The target is an MnmC family methyltransferase from Campylobacterales, possibly a single domain of it.

Target sequence: MEVFIGDARAYIKNFEKNFFDIVFQDAFSSDVNKELWTKEYFEDIYKICKEDSILSSYAIATPIRLSLYEAKFYIHETKSTKRKITLATKSVKNDIGKYIDMELKKQRNQDAKALYDK

Starting minibinder sequence: NKKKIKFGEPVIIYDKKEKIGFLFQYQKPAEEVTLEELEEAFRKKMERMNKVFKKHGLPLIEID

The predicted pose of the binder on its target:
Amino acid sequence: MEVFIGDARAYIKNFEKNFFDIVFQDAFSSDVNKELWTKEYFEDIYKICKEDSILSSYAIATPIRLSLYEAKFYIHETKSTKRKITLATKSVKNDIGKYIDMELKKQRNQDAKALYDK
Amino acid sequence: NKKKIKFGEPVIIYDKKEKIGFLFQYQKPAEEVTLEELEEAFRKKMERMNKVFKKHGLPLIEID
Repeated sequence: MEVFIGDARAYIKNFEKNFFDIVFQDAFSSDVNKELWTKEYFEDIYKICKEDSILSSYAIATPIRLSLYEAKFYIHETKSTKRKITLATKSVKNDIGKYIDMELKKQRNQDAKALYDK
Repeated sequence: NKKKIKFGEPVIIYDKKEKIGFLFQYQKPAEEVTLEELEEAFRKKMERMNKVFKKHGLPLIEID
């Protein structure tokens, strides 16, 4: 087990492509630390995730899910009776939760936008 | 190990054998987190994911 403290966006670039089976994304809310929830950040996370990986996050807000979607993740949510969370994958996985059609969500929320570095 | 983590610092914990990564920021205001508290938080996150896997009949993560 290893621990790094500091610039997470720079550090994640040091991992091999297709390294992780599971990633937990639990930064502060995007209101506080947008740079850890942008499309560009998740594109780098995507590269270090295996094809069958699962990214888990407490965040369910549409802008965050759009950032993940634009980084090529397929978005799911748990059917938990206690608390819904986001599960993001490189392919649709109907066996881990409810798949969310992000194209349909964009159609129904035309003002919604992903988060970007700037 | 008595590494201290300040409020708001990004932290990455990962296990090379299990291929699991955890990015988070310390949630306790005005207090520092010990390495032991951090490892326990990581273990709890793995247990949460195993509950999801169990409900869906997927292989579980080894938590040792």

None of these binders has been made or assayed, so every structure and binding effect below is a prediction.

The first candidate, Y14H/K19R, alters a residue in each of the binder's two strands. The starting design has no reliably modelled position on the target, so neither old residue has known contacts. What the pair produces is essentially unaltered predicted binding. The candidate is just as hard to place, and the starting design remains the parent.

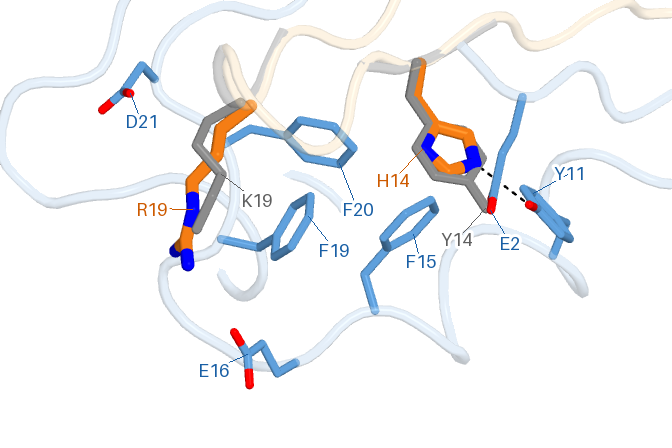
Y14H/K19R near target Glu2, Tyr11, Phe19 and Asp21, with old side chains in gray, new ones in orange and target residues in blue. These views use one predicted model apiece and draw its polar contacts as dashes; only those that persist from model to model count as bonds in the text.

L23Y/L58F puts aromatic rings in place of two binder leucines, one in the second strand and one in a loop, again with no known contacts. A quick pass suggests that it hurts predicted binding. With no trustworthy complex before or after, there are no contacts to explain the decline, and both swaps are dropped.

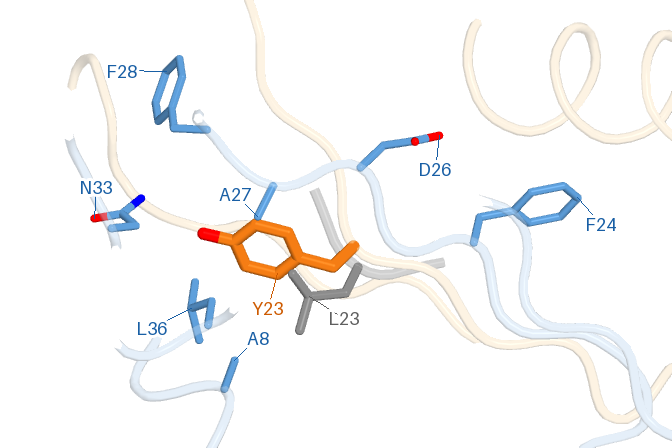
L23Y with target Phe24, Asp26, Ala27 and Phe28.

F22L replaces a ring in the binder's second strand, whose partners are also unknown, with a smaller, branched side chain. When it is introduced into the parent, predicted binding improves greatly. The binder now adopts a well-defined position, with its Leu22 against target Phe24. Leucine may fit beside that ring where phenylalanine was too bulky, letting the strand settle against the target. This candidate becomes the parent.

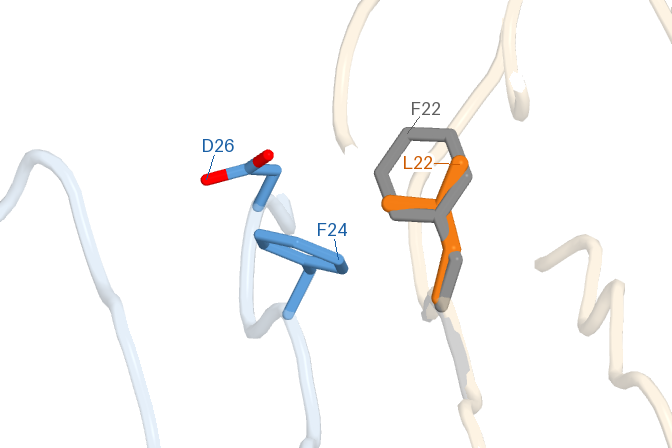
F22L beside target Phe24 and Asp26.

In Q27N/K45R, the binder's loop residue Gln27 starts out against target Phe28, while its helix residue Lys45 lies on target Phe24 and forms a salt bridge with Asp26. The result is tighter predicted binding. The new residues keep the same partners. Binder His56 gains a hydrogen bond to the backbone of target Asp95, and some packing is lost elsewhere. Arginine's flat, charged end may suit a site with both a ring and a carboxylate, but the credit cannot be divided between the swaps. Both are carried forward.

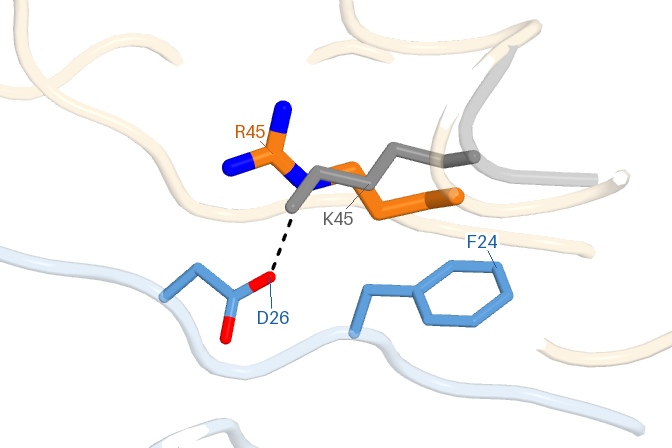
K45R with target Phe24 and Asp26.

G21A/R45L changes that arginine along with binder Gly21, whose backbone pairs with target Ile22 and Phe24. It appears to hurt predicted binding badly. Ala21 keeps the pairing and adds contact with target Phe20, while Leu45 still touches target Phe24 but cannot bridge to Asp26. The missing charge is a plausible cause, though this candidate does not isolate it. The parent stays.

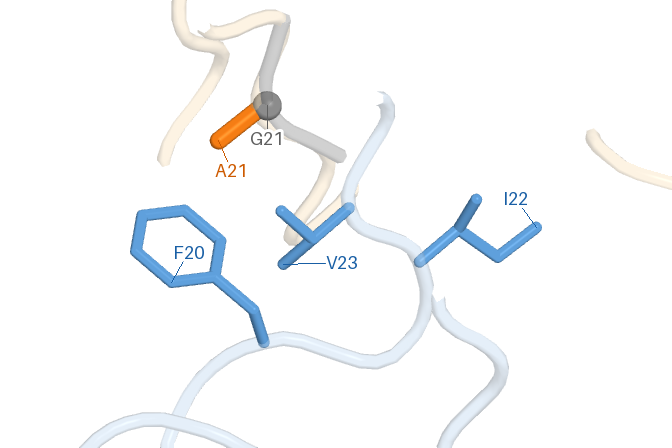
G21A among target Phe20, Ile22 and Val23.

I20Y enlarges a side chain in the binder's second strand that rests on target Ile22 and Phe24. With it in the parent, modelled binding declines steeply. The tyrosine contacts target Asp21 and Ile22 and no longer reaches Phe24. A long ring with a polar tip probably fits this hydrophobic patch less well than compact isoleucine, and the swap is discarded.

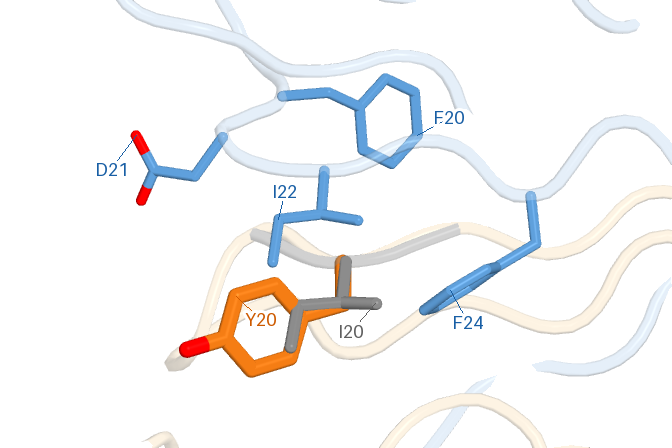
I20Y with target Asp21, Ile22 and Phe24.

L58Y acts on a binder loop, where Leu58 only grazes target Asp95 and Ile96. It leaves predicted binding about where it was. Tyr58 lies more fully against both residues and reaches target Ile54, so there seems to be room for a ring here but little reward for one. The parent is retained.

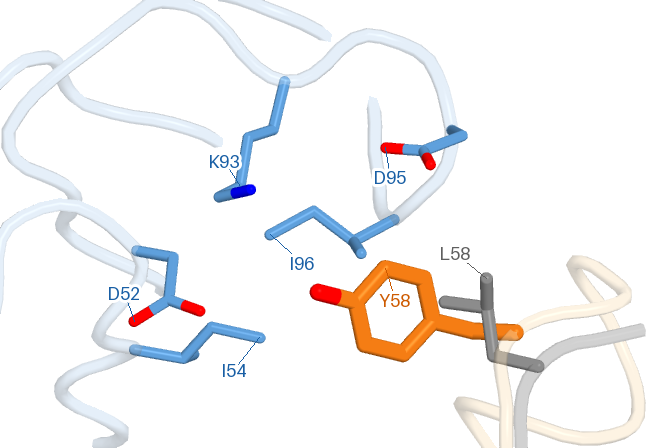
L58Y near target Ile54, Asp95 and Ile96.

N27V/L38R replaces binder Asn27, which touches target Phe28, and binder Leu38, a helix residue resting on target Val3. At a glance, it is very damaging to predicted binding. The model can no longer place the binder reliably. A charge against the nonpolar valine could be responsible, although the loop swap may contribute too. Neither is kept.

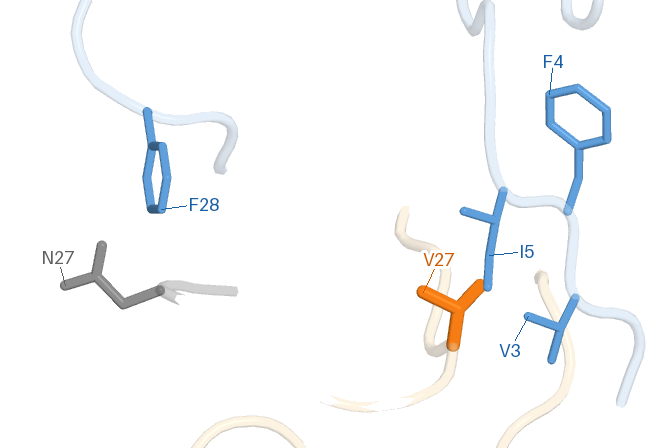
N27V laid onto the parent's pose, with target Val3, Phe4, Ile5 and Phe28.

F7L/I20D combines a swap at binder Phe7, a loop residue with no consistent target contact in this parent, with another at binder Ile20, which sits on target Ile22 and Phe24. Once they are introduced, predicted binding falls sharply. Leu7 finds no steady partner either. Asp20 gives up the hydrophobic packing and brings a negative charge close to target Asp21, and neighboring binder Lys19 loses its backbone pairing with target Ile22. This points to the aspartate as the likelier cause, without proving it. The candidate is set aside.

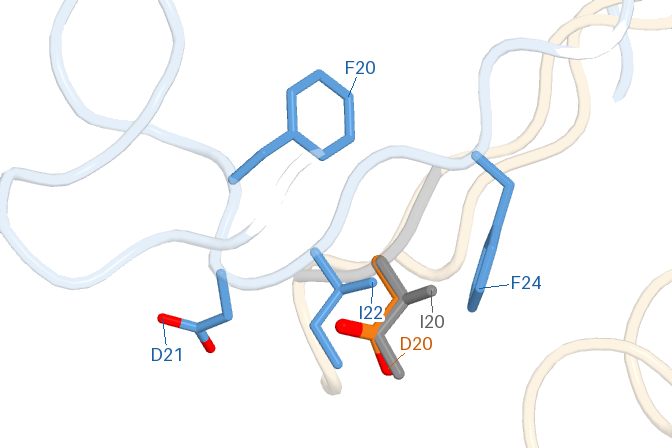
I20D with target Asp21, Ile22 and Phe24.

K19M removes the charge from binder Lys19, which lies along target Phe19, Phe20 and Asp21 and makes backbone hydrogen bonds with Asp21 and Ile22. What it produces is much weaker predicted binding, with no dependable placement of the binder. Methionine is similar in length and has the same backbone groups, so the positive charge near target Asp21 may be what matters, even though no salt bridge is modelled there. Lysine stays.

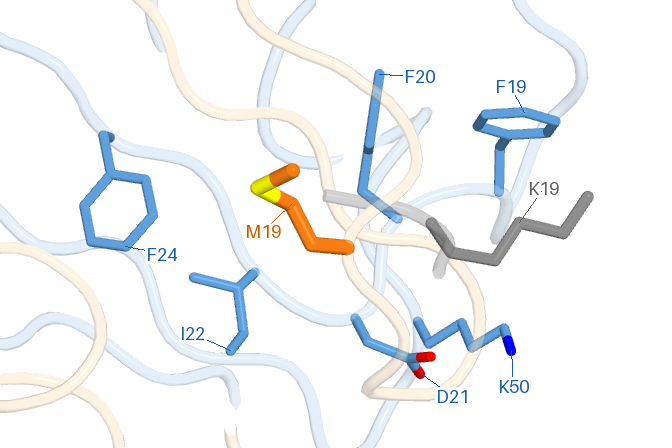
K19M laid onto the parent's pose, with target Phe19, Phe20, Asp21 and Ile22.

R45Q/H56Y changes two residues of the binder's helix. Arg45 engages target Phe24 and Asp26, and His56 lies against target Asp95 and Ile96, hydrogen bonding to their backbone. The pair seems to hurt predicted binding severely. Gln45 stays on Phe24 but offers Asp26 only a neutral hydrogen bond. Tyr56 still lies along the target loop, reaching Gly97, and trades the backbone bonds for one to target Thr78. Either change could account for the loss, and both are dropped.

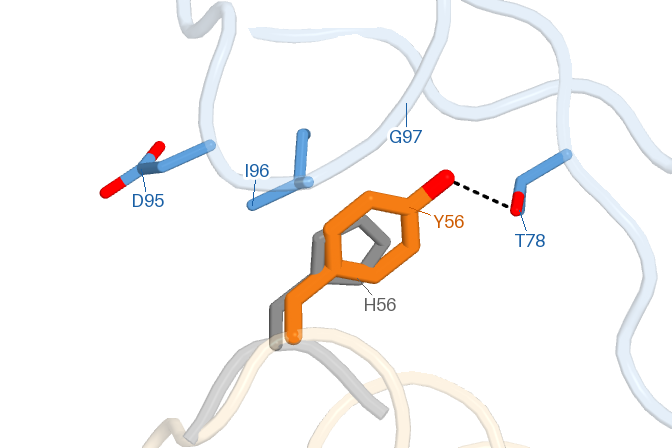
H56Y with target Thr78, Asp95, Ile96 and Gly97.

L38E alone puts an acid in place of the binder leucine that covers target Val3. When it enters the parent, computed binding declines greatly and the complex is no longer well defined. Both charges tried at this position accompany the same collapse, which suggests that Val3 needs a nonpolar partner. Leucine is kept.

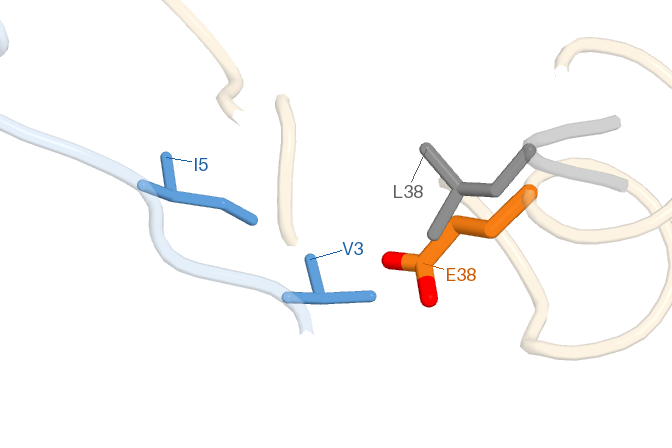
L38E beside target Val3 and Ile5.

R48E reverses the charge of a binder helix residue that forms a salt bridge with target Asp26 and a hydrogen bond with Ser56. The outcome is tighter predicted binding. Glu48 itself only brushes target Tyr58, Ser80 and Thr81. However, binder Leu22 and Arg45 now pack against target Asp26, and binder Ile13 against target Val3, while binder His56 loses its bond to target Asp95. Two arginines may have been crowding the same aspartate, so that removing one lets the other sit better. This candidate becomes the parent.

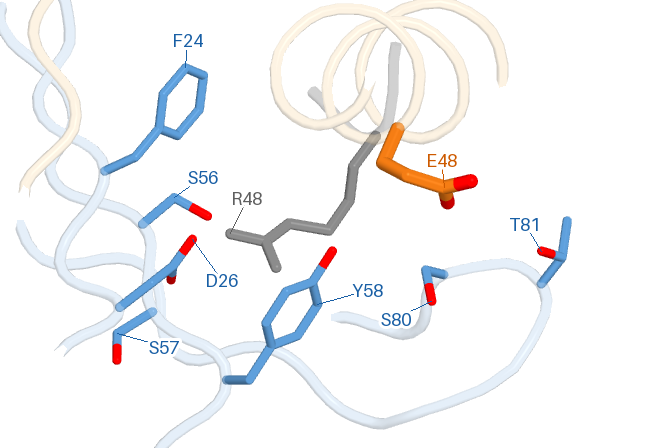
R48E with target Asp26, Ser56, Tyr58, Ser80 and Thr81.

G21R adds a long side chain at binder Gly21, whose backbone pairs with target Ile22 and Phe24. A quick look says it hurts predicted binding. Arg21 lies on target Phe19 and Phe20, its backbone pairs with Asp21 and Ile22 instead, and the binder shifts. Binder Pro10 loses its backbone bond to target Gly6, and binder Phe7 leaves target Val32. Making room for the side chain apparently pulls the strands out of register, so glycine stays.

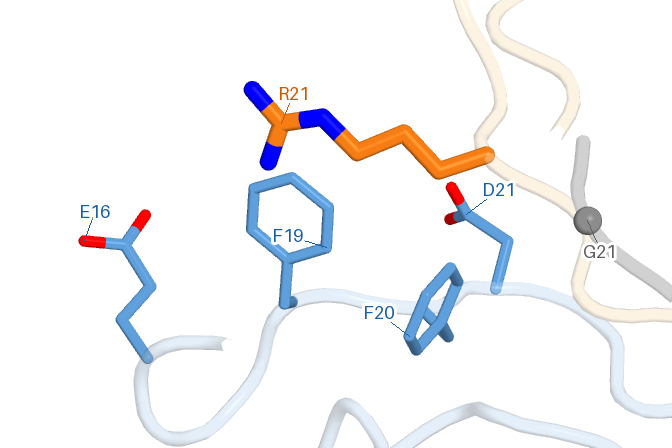
G21R with the old binder laid onto the new pose, near target Phe19, Phe20 and Asp21.

R45L now comes on its own. In this parent, binder Arg45 lies against target Phe24, Asp26 and Tyr58, forms the salt bridge to Asp26, and hydrogen bonds to both the side chain and backbone of Ser56. With leucine there, predicted binding drops steeply and the binder has no reliable position. Leucine can supply none of those polar interactions. Together with the earlier leucine and glutamine candidates, this argues for keeping a positive charge here, and arginine remains.

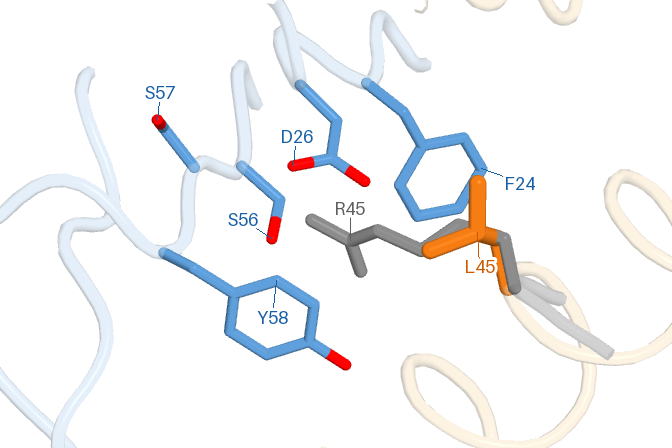
R45L with target Phe24, Asp26, Ser56 and Tyr58.

Y14K replaces binder Tyr14 in the first strand. Its backbone pairs with target Glu2, and it packs against Glu2, Tyr11, Phe15 and Phe20, with a hydrogen bond to Tyr11. The swap yields far weaker predicted binding. Lys14 holds no lasting contact, and the binder's Glu9 and Pro10 change partners. A flexible, charged chain is probably a poor substitute for a ring in this aromatic cluster. The earlier histidine swap, made before the binder had a defined position, says little about this. The parent is unchanged.

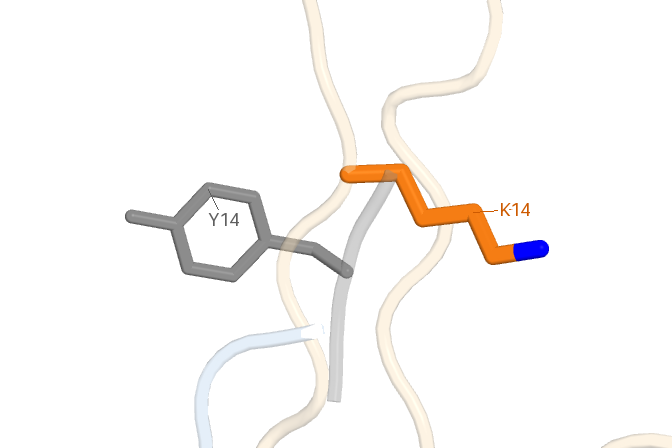
Y14K with the old binder laid onto the new pose, where no target residue is close enough to be drawn.

I20Y returns on the parent that carries R48E, where binder Ile20 still rests on target Ile22 and Phe24. It seems to cost a great deal of predicted binding. Tyrosine again contacts Asp21 and Ile22 and misses Phe24, and this time binder Lys19 also loses its backbone bond to target Ile22. The same result on two parents supports a poor local fit, and isoleucine stays.

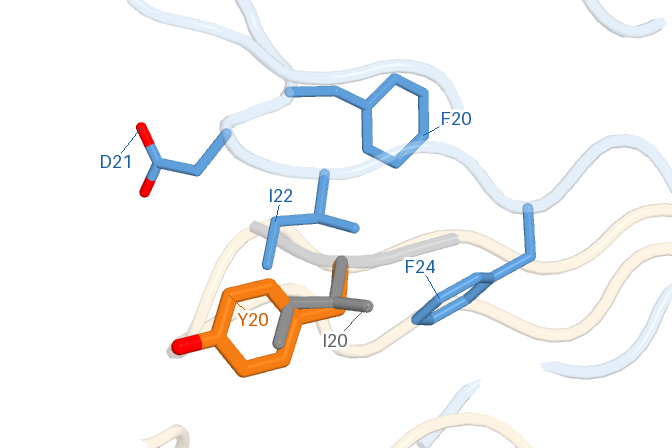
I20Y with target Phe20, Asp21, Ile22 and Phe24.

G21R/H56R changes the strand-pairing binder Gly21 together with binder His56, which here hydrogen bonds to target Thr78 and to the backbone of Ile96, also packing on the latter. When both are introduced, predicted binding declines. Arg56 bonds to the backbone of target Asp95 and Ile96 but loses Thr78, and Arg21 shifts the binder much as it did alone. The change in register is probably enough to explain the result, and Arg56 does not rescue it. Neither swap is kept.

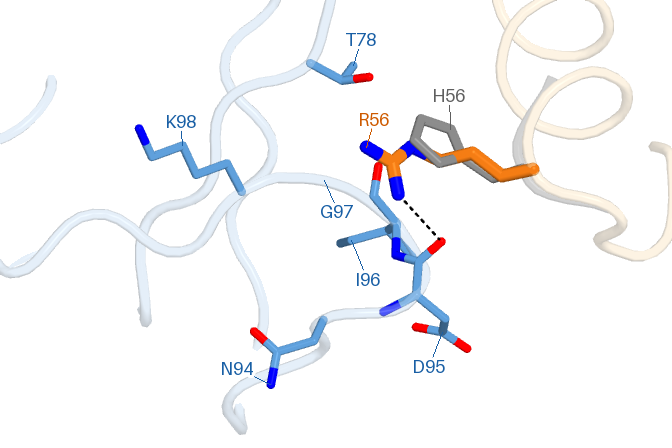
H56R with target Thr78, Asp95, Ile96 and Gly97.

The best design overall carries F22L/Q27N/K45R/R48E. It has a confidently modelled interface and is predicted to bind far better than the starting design.

Final sequence: NKKKIKFGEPVIIYDKKEKIGLLFQYNKPAEEVTLEELEEAFRKRMEEMNKVFKKHGLPLIEID

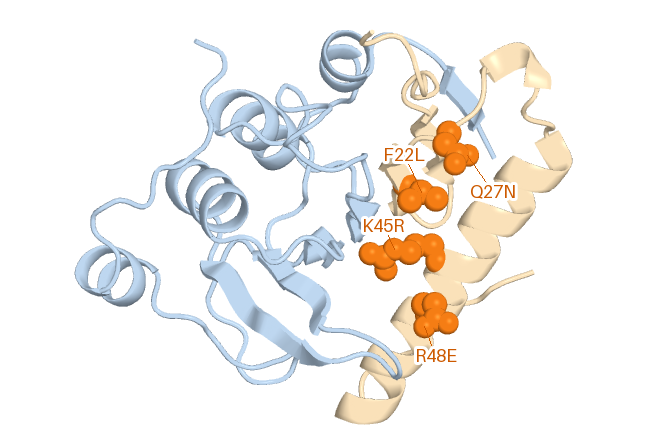
The final complex, with the target in pale blue, the binder in pale orange and the side chains that differ from the start as orange spheres.

On this target, the predictions favor a binder that pairs backbone to backbone along two stretches: binder residues 10 to 14 with target Glu2 to Gly6, and binder residues 19 to 23 with target Asp21 to Asp26. In the first strand they favor an aromatic residue at 14, facing target Tyr11, Phe15 and Phe20. In the second they favor lysine at 19 near target Asp21, glycine at 21 to preserve the register, and compact hydrophobic residues at 20 and 22 against target Phe24. On the binder's helix, they favor leucine at 38 over target Val3 and a single arginine, at 45, serving target Asp26 and Ser56, with glutamate preferred to a second arginine at 48. Binder position 58 tolerates tyrosine without clear gain, and position 56 was never varied alone.

The models disfavor rings at binder positions 20 and 22, an acid at 20, a bulky side chain at 21, lysine at 14, a charge at 38, and loss of the positive charge at 19 or 45. Added contacts do not by themselves mean better predicted binding, and even a salt bridge can be worth giving up when a neighboring residue already serves the same partner.